An isoleucine in a loop of the target offered the binder both a backbone hydrogen bond and a hydrophobic side chain to rest against. The target was ORF86 from Gammaproteobacteria, possibly a single domain of it, and the binder was a nanobody (VHH). All structures and binding effects described here were model predictions, and experiments might show otherwise.

Target sequence: MSSCRVFEGRRYEVIFGSDVQRNGVYLELSDRTDAVIEILAEVFFYDEVGKVVFNTYKEGIPFQLIHWLVESATKEGWPITWPEL

Starting nanobody: QVQLQESGGGLVQAGGSLRLSCAASGHTFGIRLTGWFRQAPGKEREFVGAILLRHGELSYADSVKDRFTISRDNAKNTVYLEMNNLKPEDTAVYYCAASTKVKYTFDNEGDYNYWGQGTQVTVSS

Predicted starting complex, target first:
Amino acid sequence: MSSCRVFEGRRYEVIFGSDVQRNGVYLELSDRTDAVIEILAEVFFYDEVGKVVFNTYKEGIPFQLIHWLVESATKEGWPITWPEL
Amino acid sequence: QVQLQESGGGLVQAGGSLRLSCAASGHTFGIRLTGWFRQAPGKEREFVGAILLRHGELSYADSVKDRFTISRDNAKNTVYLEMNNLKPEDTAVYYCAASTKVKYTFDNEGDYNYWGQGTQVTVSS
Repeated sequence: MSSCRVFEGRRYEVIFGSDVQRNGVYLELSDRTDAVIEILAEVFFYDEVGKVVFNTYKEGIPFQLIHWLVESATKEGWPITWPEL
Repeated sequence: QVQLQESGGGLVQAGGSLRLSCAASGHTFGIRLTGWFRQAPGKEREFVGAILLRHGELSYADSVKDRFTISRDNAKNTVYLEMNNLKPEDTAVYYCAASTKVKYTFDNEGDYNYWGQGTQVTVSS
């Protein structure tokens, strides 16, 4: 669930959690290298409607970290309702 | 918007205990960090402790470490400060604060963008 990687000398973390207010679950990517905590991105699954969204909070996030976040979300196996069209 | 309301303050004898509550309302889903600060008369406001809500990680000021405990009740959107073995030097107005920012540290009050009105704690000798 929670996992860490080092990339280009910085320590990153992906955490899984739930959010009662939004009625869903998330994976959140953050930079945890030092005392300053920086949230970079999240994937959020709205479990009642089967919708997933991607939120970013910083520009210029290395693609490898985004790939890691999305791959982690895919492994969760959420029952996403894919639209036609 | 987020609103924070402290409760549980009062007068207590040295060596005693109090539990403060911080109830959050409004758009609480964006809160990532909830902290406690205090201000004694004639002093600057100082960090007491905080919890990273999504992670559960805790941080405390050295002066209260081992005496104070922060916990949460997510169903009630409430964070608690349990204060044990209270000393006269703990006398202060205690403030609850929250951050909805995406970049922050535990103990930098400038990173907390929502504040309660404060609750008085008085520790008598």

Residues were numbered sequentially along each chain, without an antibody numbering scheme. That isoleucine, target I37, formed a hydrophobic patch with its neighbors A35, V36 and I39. Binder CDR3 residues V102 to F106 ran along the patch, and the backbones of V102 and Y104 hydrogen-bonded to those of target I39 and I37, respectively.

The rest of the site was more polar. In CDR1, T28 and F29 met target Q21, and R32 formed a salt bridge with target E28. In CDR2, R54 paired with target E28 and E42, H55 hydrogen-bonded to target E13, and E57 paired with the target's own R32. Each mutant was built on and compared with the baseline, the best design up to that point.

The R32W/H55N mutant had much lower predicted affinity than the starting design. Binder R32 had paired with target E28 and lain against I39, while H55 had bonded to target E13 and touched I15. The mutant could not be placed reliably on the target. Tryptophan cannot form a salt bridge and asparagine lacks the histidine ring, so either mutation could have been responsible.

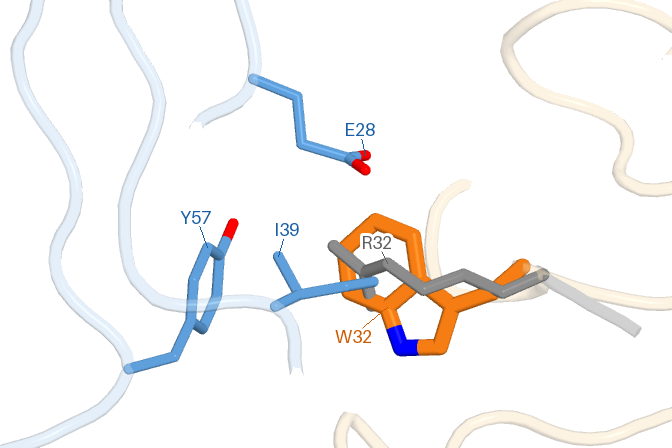
R32W is shown near target E28, I39 and Y57, with the old side chain in gray, the new one in orange and target residues in blue. These views use one predicted model apiece and draw its polar contacts as dashes; some don't hold up in repeat predictions, and the text doesn't count them.

T105Q, in CDR3, was predicted to be strongly deleterious. The threonine had rested against target A35 and V36, whereas the glutamine mutant had no dependable binding mode. Threonine's branched side chain favors an extended backbone, and losing it may have unsettled this stretch of the loop, although the contacts did not establish a cause.

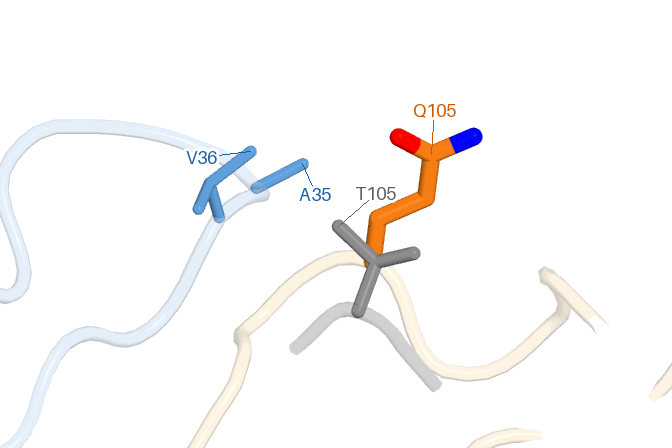
T105Q is shown beside target A35 and V36, with the mutant laid onto the earlier design's pose.

With R32K, predicted affinity was also far lower. The arginine had spanned target E28 and I39, and with lysine the model did not settle on a position for the nanobody. Since the charge was retained, a positive charge alone was evidently insufficient in this design. The reach or flat shape of arginine's guanidinium group may have mattered.

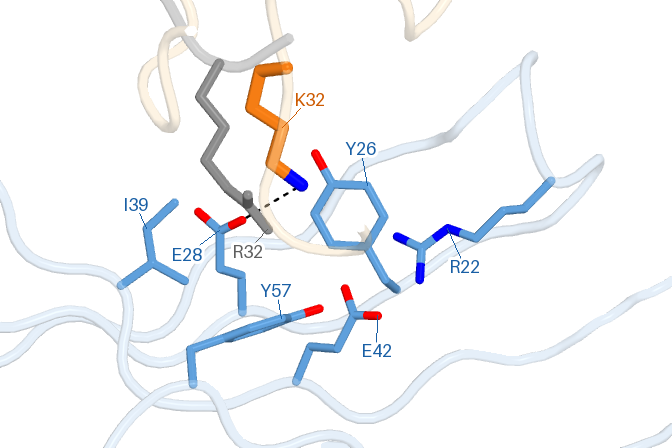
R32K is shown among target R22, Y26, E28, I39, E42 and Y57.

V102T/Y104L was predicted to be beneficial and became the baseline. Like the valine, T102 hydrogen-bonded through its backbone to target I39 and contacted I39 and Y57. L104 likewise kept the tyrosine's backbone bond and side-chain contact with target I37. Threonine preserves valine's branched shape, and leucine is a natural partner for isoleucine, but the unchanged contacts did not explain the gain or assign it to either mutation. The improvement came despite the loss of the salt bridge between binder R32 and target E28.

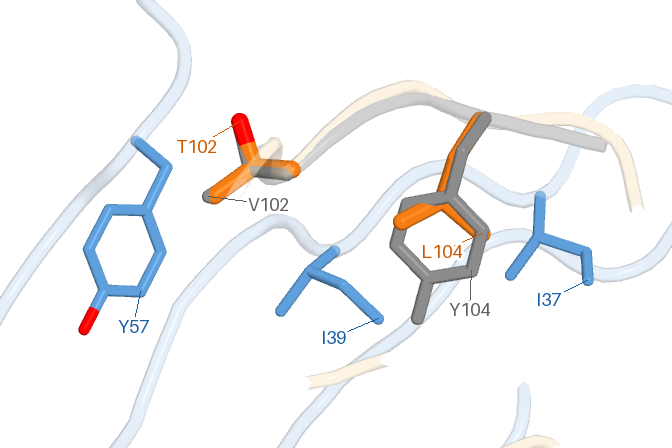
V102T/Y104L is shown with target I37, I39 and Y57.

The T105K/N113D mutant was predicted to be neutral and was not retained. In this baseline T105 only grazed target A35 and V36, and the lysine made firmer contact with A35. Position 113, also in CDR3, had no persistent target contact as either asparagine or aspartate. Meanwhile, binder T102 lost its side-chain contact with target I39, which may have offset any benefit.

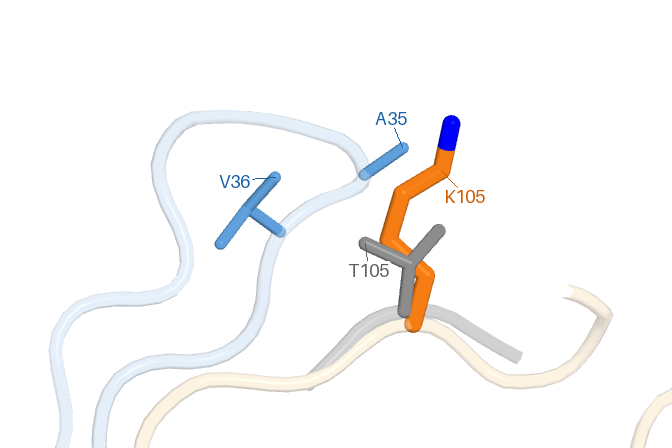
T105K is shown beside target A35 and V36.

L104F/T105K gave higher predicted affinity, and both mutations were carried forward. F104 kept the leucine's backbone bond and contact with target I37. K105 lay against both A35 and V36, which the threonine had only brushed, plausibly using the hydrocarbon part of its long side chain. Elsewhere, binder N77 gained a hydrogen bond to target Q21, and binder L52 loosened its contact with I37. Fuller coverage of the hydrophobic patch may have helped, but neither mutation was tested alone.

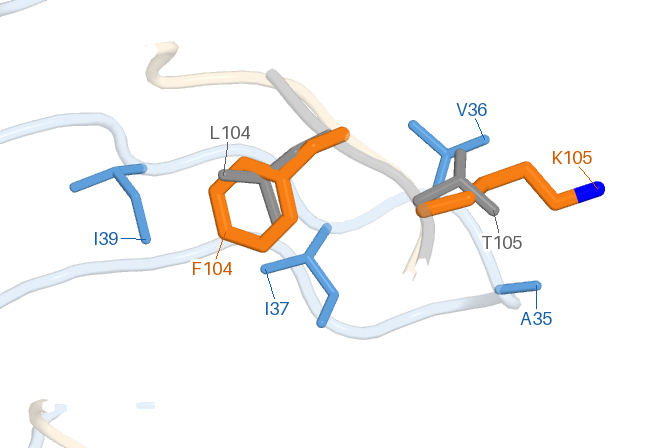
L104F/T105K is shown against target A35, V36, I37 and I39.

N108D left predicted affinity essentially unchanged, and the baseline was kept. Neither side chain at this CDR3 position engaged the target consistently, so the added negative charge apparently had nothing there to attract or repel.

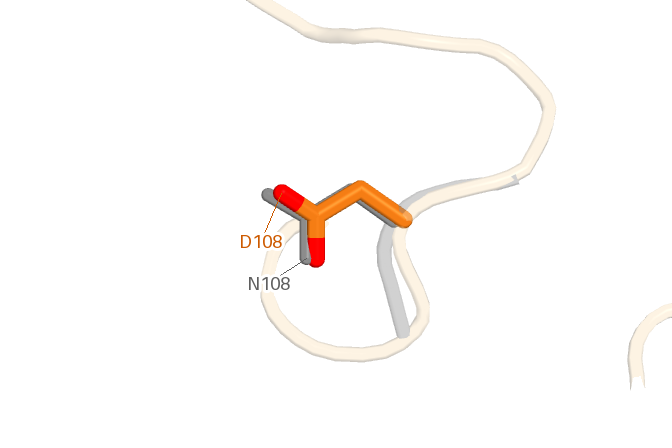
N108D is shown with no target residue close enough to be drawn.

For F104W, the prediction was strongly deleterious. The tryptophan preserved the phenylalanine's backbone bond and contact with target I37, and also reached I39. The contacts therefore did not account for the decline. One possibility was that the larger indole ring fitted poorly in a space that had accommodated tyrosine, leucine and phenylalanine.

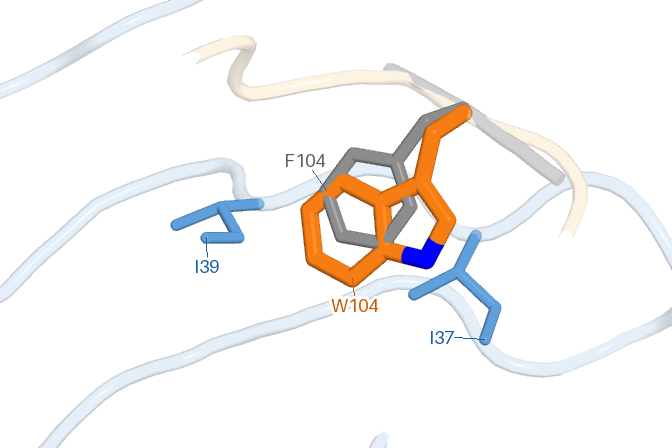
F104W is shown next to target I37 and I39.

Predicted affinity was much lower for F29S/T102V. In the baseline, F29 made a backbone hydrogen bond to target Q21, and T102 bonded to the I39 backbone and touched target Y57. No reliable complex emerged for the mutant. Valine at 102 had been compatible with the starting interface, which made the loss of the F29 ring the likelier cause, perhaps because it supported the shape of CDR1. The two mutations were not separated, however.

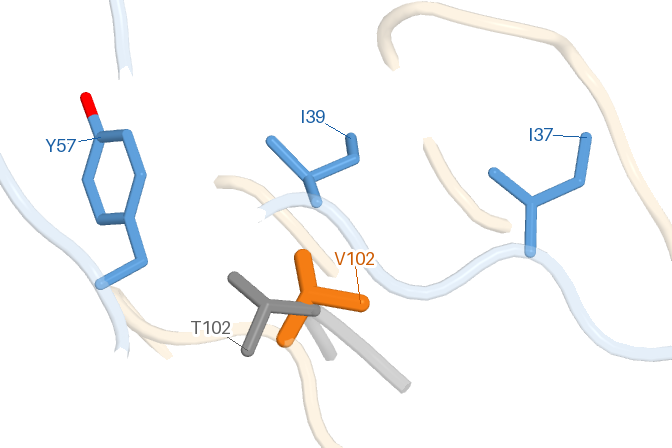
T102V is shown with target I37, I39 and Y57.

R32S/R54Y was predicted to be highly deleterious. Binder R32 had been only lightly touching target E28, I39 and Y57, and the serine retained just a faint contact with I39. R54 had lain against target Y26 and formed salt bridges with E28 and E42, despite the nearby positive charge of target R22. The tyrosine contacted D19 and Y26 and made a backbone hydrogen bond to Y26, but the salt bridges were gone. Leaving the glutamates without a positive partner probably outweighed these new contacts, though R32S may have contributed.

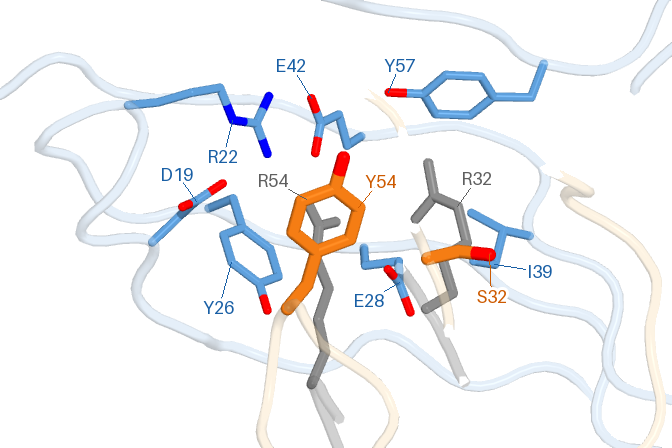
R32S/R54Y is shown among target D19, R22, Y26, E28, I39, E42 and Y57.

The CDR2 mutation L52N lowered predicted affinity, though less severely. The leucine had sat at the edge of target I37, and the asparagine made no lasting contact with the target. Even this marginal hydrophobic contact may have been useful, or the leucine may have supported neighboring binder residues in a way that a polar amide could not.

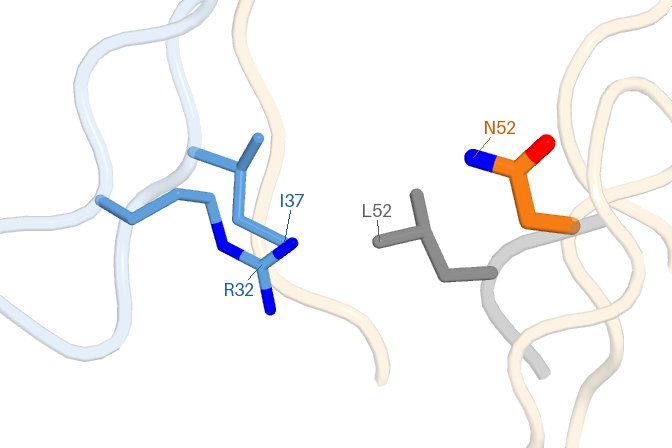
L52N is shown near target R32 and I37.

R32F was predicted to be neutral, so arginine stayed. The phenylalanine settled against target I39, replacing the arginine's weak contacts with E28, I39 and Y57. Position 32 thus did not require a charge in this baseline, and hydrophobic contact may have compensated for its removal. The lysine mutant had been built on the starting design, where the salt bridge was intact, so the two results were not directly comparable.

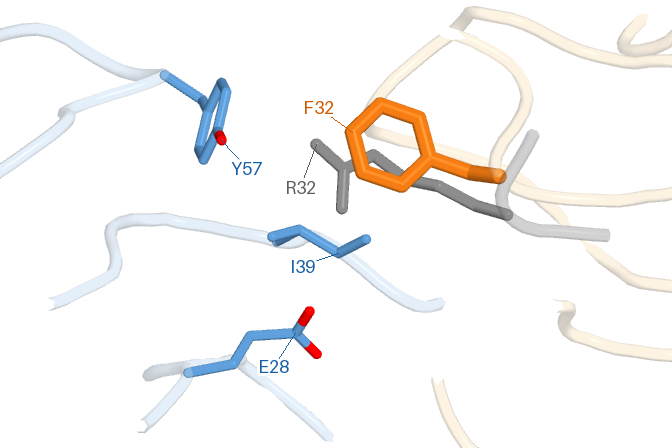
R32F is shown with target E28, I39 and Y57.

The F29A/T102I mutant showed a large drop in predicted affinity. Its binding mode was too uncertain to tell whether the bond from position 29 to target Q21, or the contacts of position 102 with target I39 and Y57, survived. As with F29S/T102V, a small residue replaced the F29 ring and position 102 lost its hydroxyl, so either change could have explained both results.

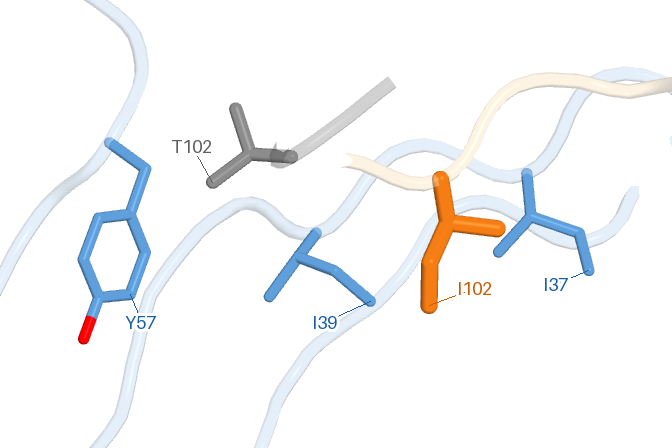
T102I is shown near target I37, I39 and Y57, with the mutant laid onto the earlier design's pose.

Predicted affinity was higher with L58I, which was adopted into the baseline. Neither leucine nor isoleucine at this CDR2 position made sustained contact with the target, and the hydrogen bond from binder N77 to target Q21 was lost. The contacts offered no explanation for the gain. Isoleucine favors strand conformations and may have steadied the segment next to binder E57.

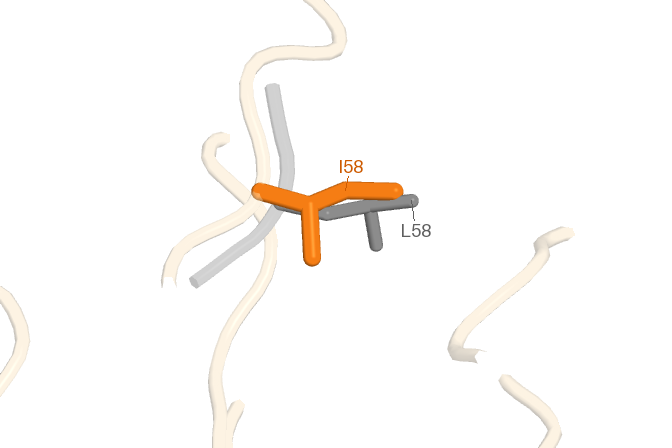
L58I is shown with no target residue near enough to be drawn.

G110D, in CDR3, was neutral in the predictions and was not carried forward. Neither the glycine nor the aspartate held a contact with the target. As at position 108, an acidic residue away from the interface appeared to be tolerated without benefit.

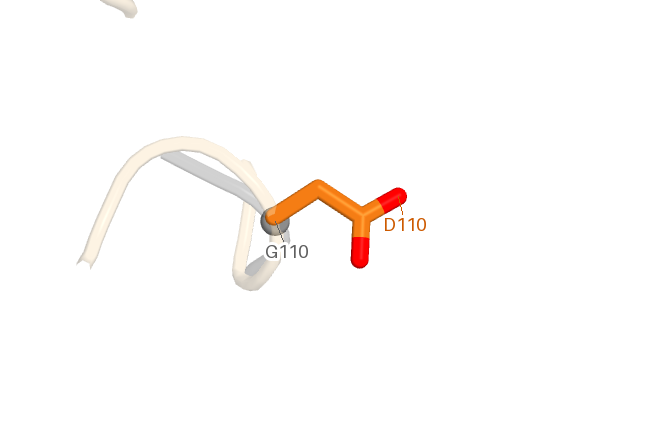
G110D is shown without target residues, none being close enough to be drawn.

E57Y/F104N was predicted to be severely deleterious. Binder E57 had formed a salt bridge with target R32, while F104 had bonded to the I37 backbone and covered both I37 and I39. The model found no trustworthy arrangement for the mutant. Removing the charge at 57 and placing a small polar amide against the isoleucines were both plausible causes, and their effects could not be distinguished.

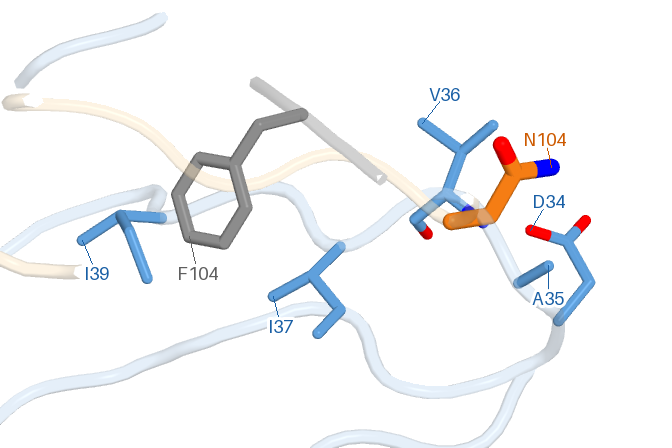
F104N is shown near target D34, A35, V36, I37 and I39, with the mutant laid onto the earlier design's pose.

The best design overall carried L58I/V102T/Y104F/T105K. Its predicted affinity was much higher than that of the starting nanobody, and its interface was modelled with confidence. The salt bridge between binder R32 and target E28 was present again.

Final nanobody: QVQLQESGGGLVQAGGSLRLSCAASGHTFGIRLTGWFRQAPGKEREFVGAILLRHGEISYADSVKDRFTISRDNAKNTVYLEMNNLKPEDTAVYYCAASTKTKFKFDNEGDYNYWGQGTQVTVSS

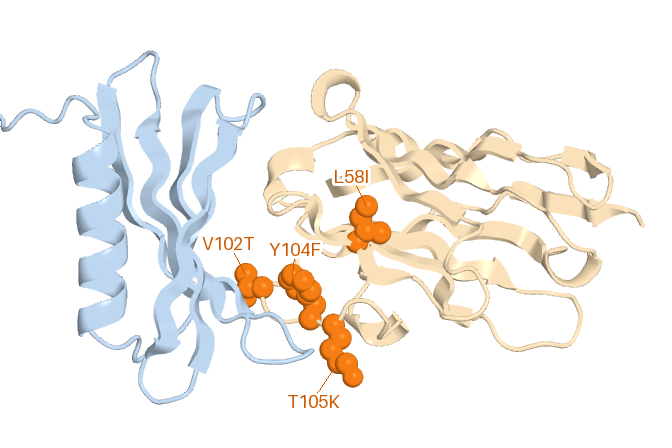
The whole final complex is shown with the target in pale blue, the binder in pale orange and the side chains that differ from the start as orange spheres.

Overall, the predictions favored a CDR3 that bonded to the backbones of target I37 and I39 while covering the hydrophobic patch around them. The preferred combination was a small branched threonine at 102, phenylalanine at 104 and lysine at 105, flanked by the untested K103 and F106. Hydrophobic residues suited CDR2 positions 52 and 58, with leucine preferred at the former and isoleucine at the latter.

On the polar side, the favored designs kept binder R54 against target E28 and E42, H55 against E13, E57 against target R32, and F29 beside Q21, although these binder residues were only ever changed in double mutants. Binder position 32 accepted arginine or, in a later baseline, phenylalanine, both able to reach target I39. The predictions argued against lysine at 32, asparagine at 52, tryptophan at 104 and glutamine at 105, and gave no reason to add negative charge to the parts of CDR3 away from the target.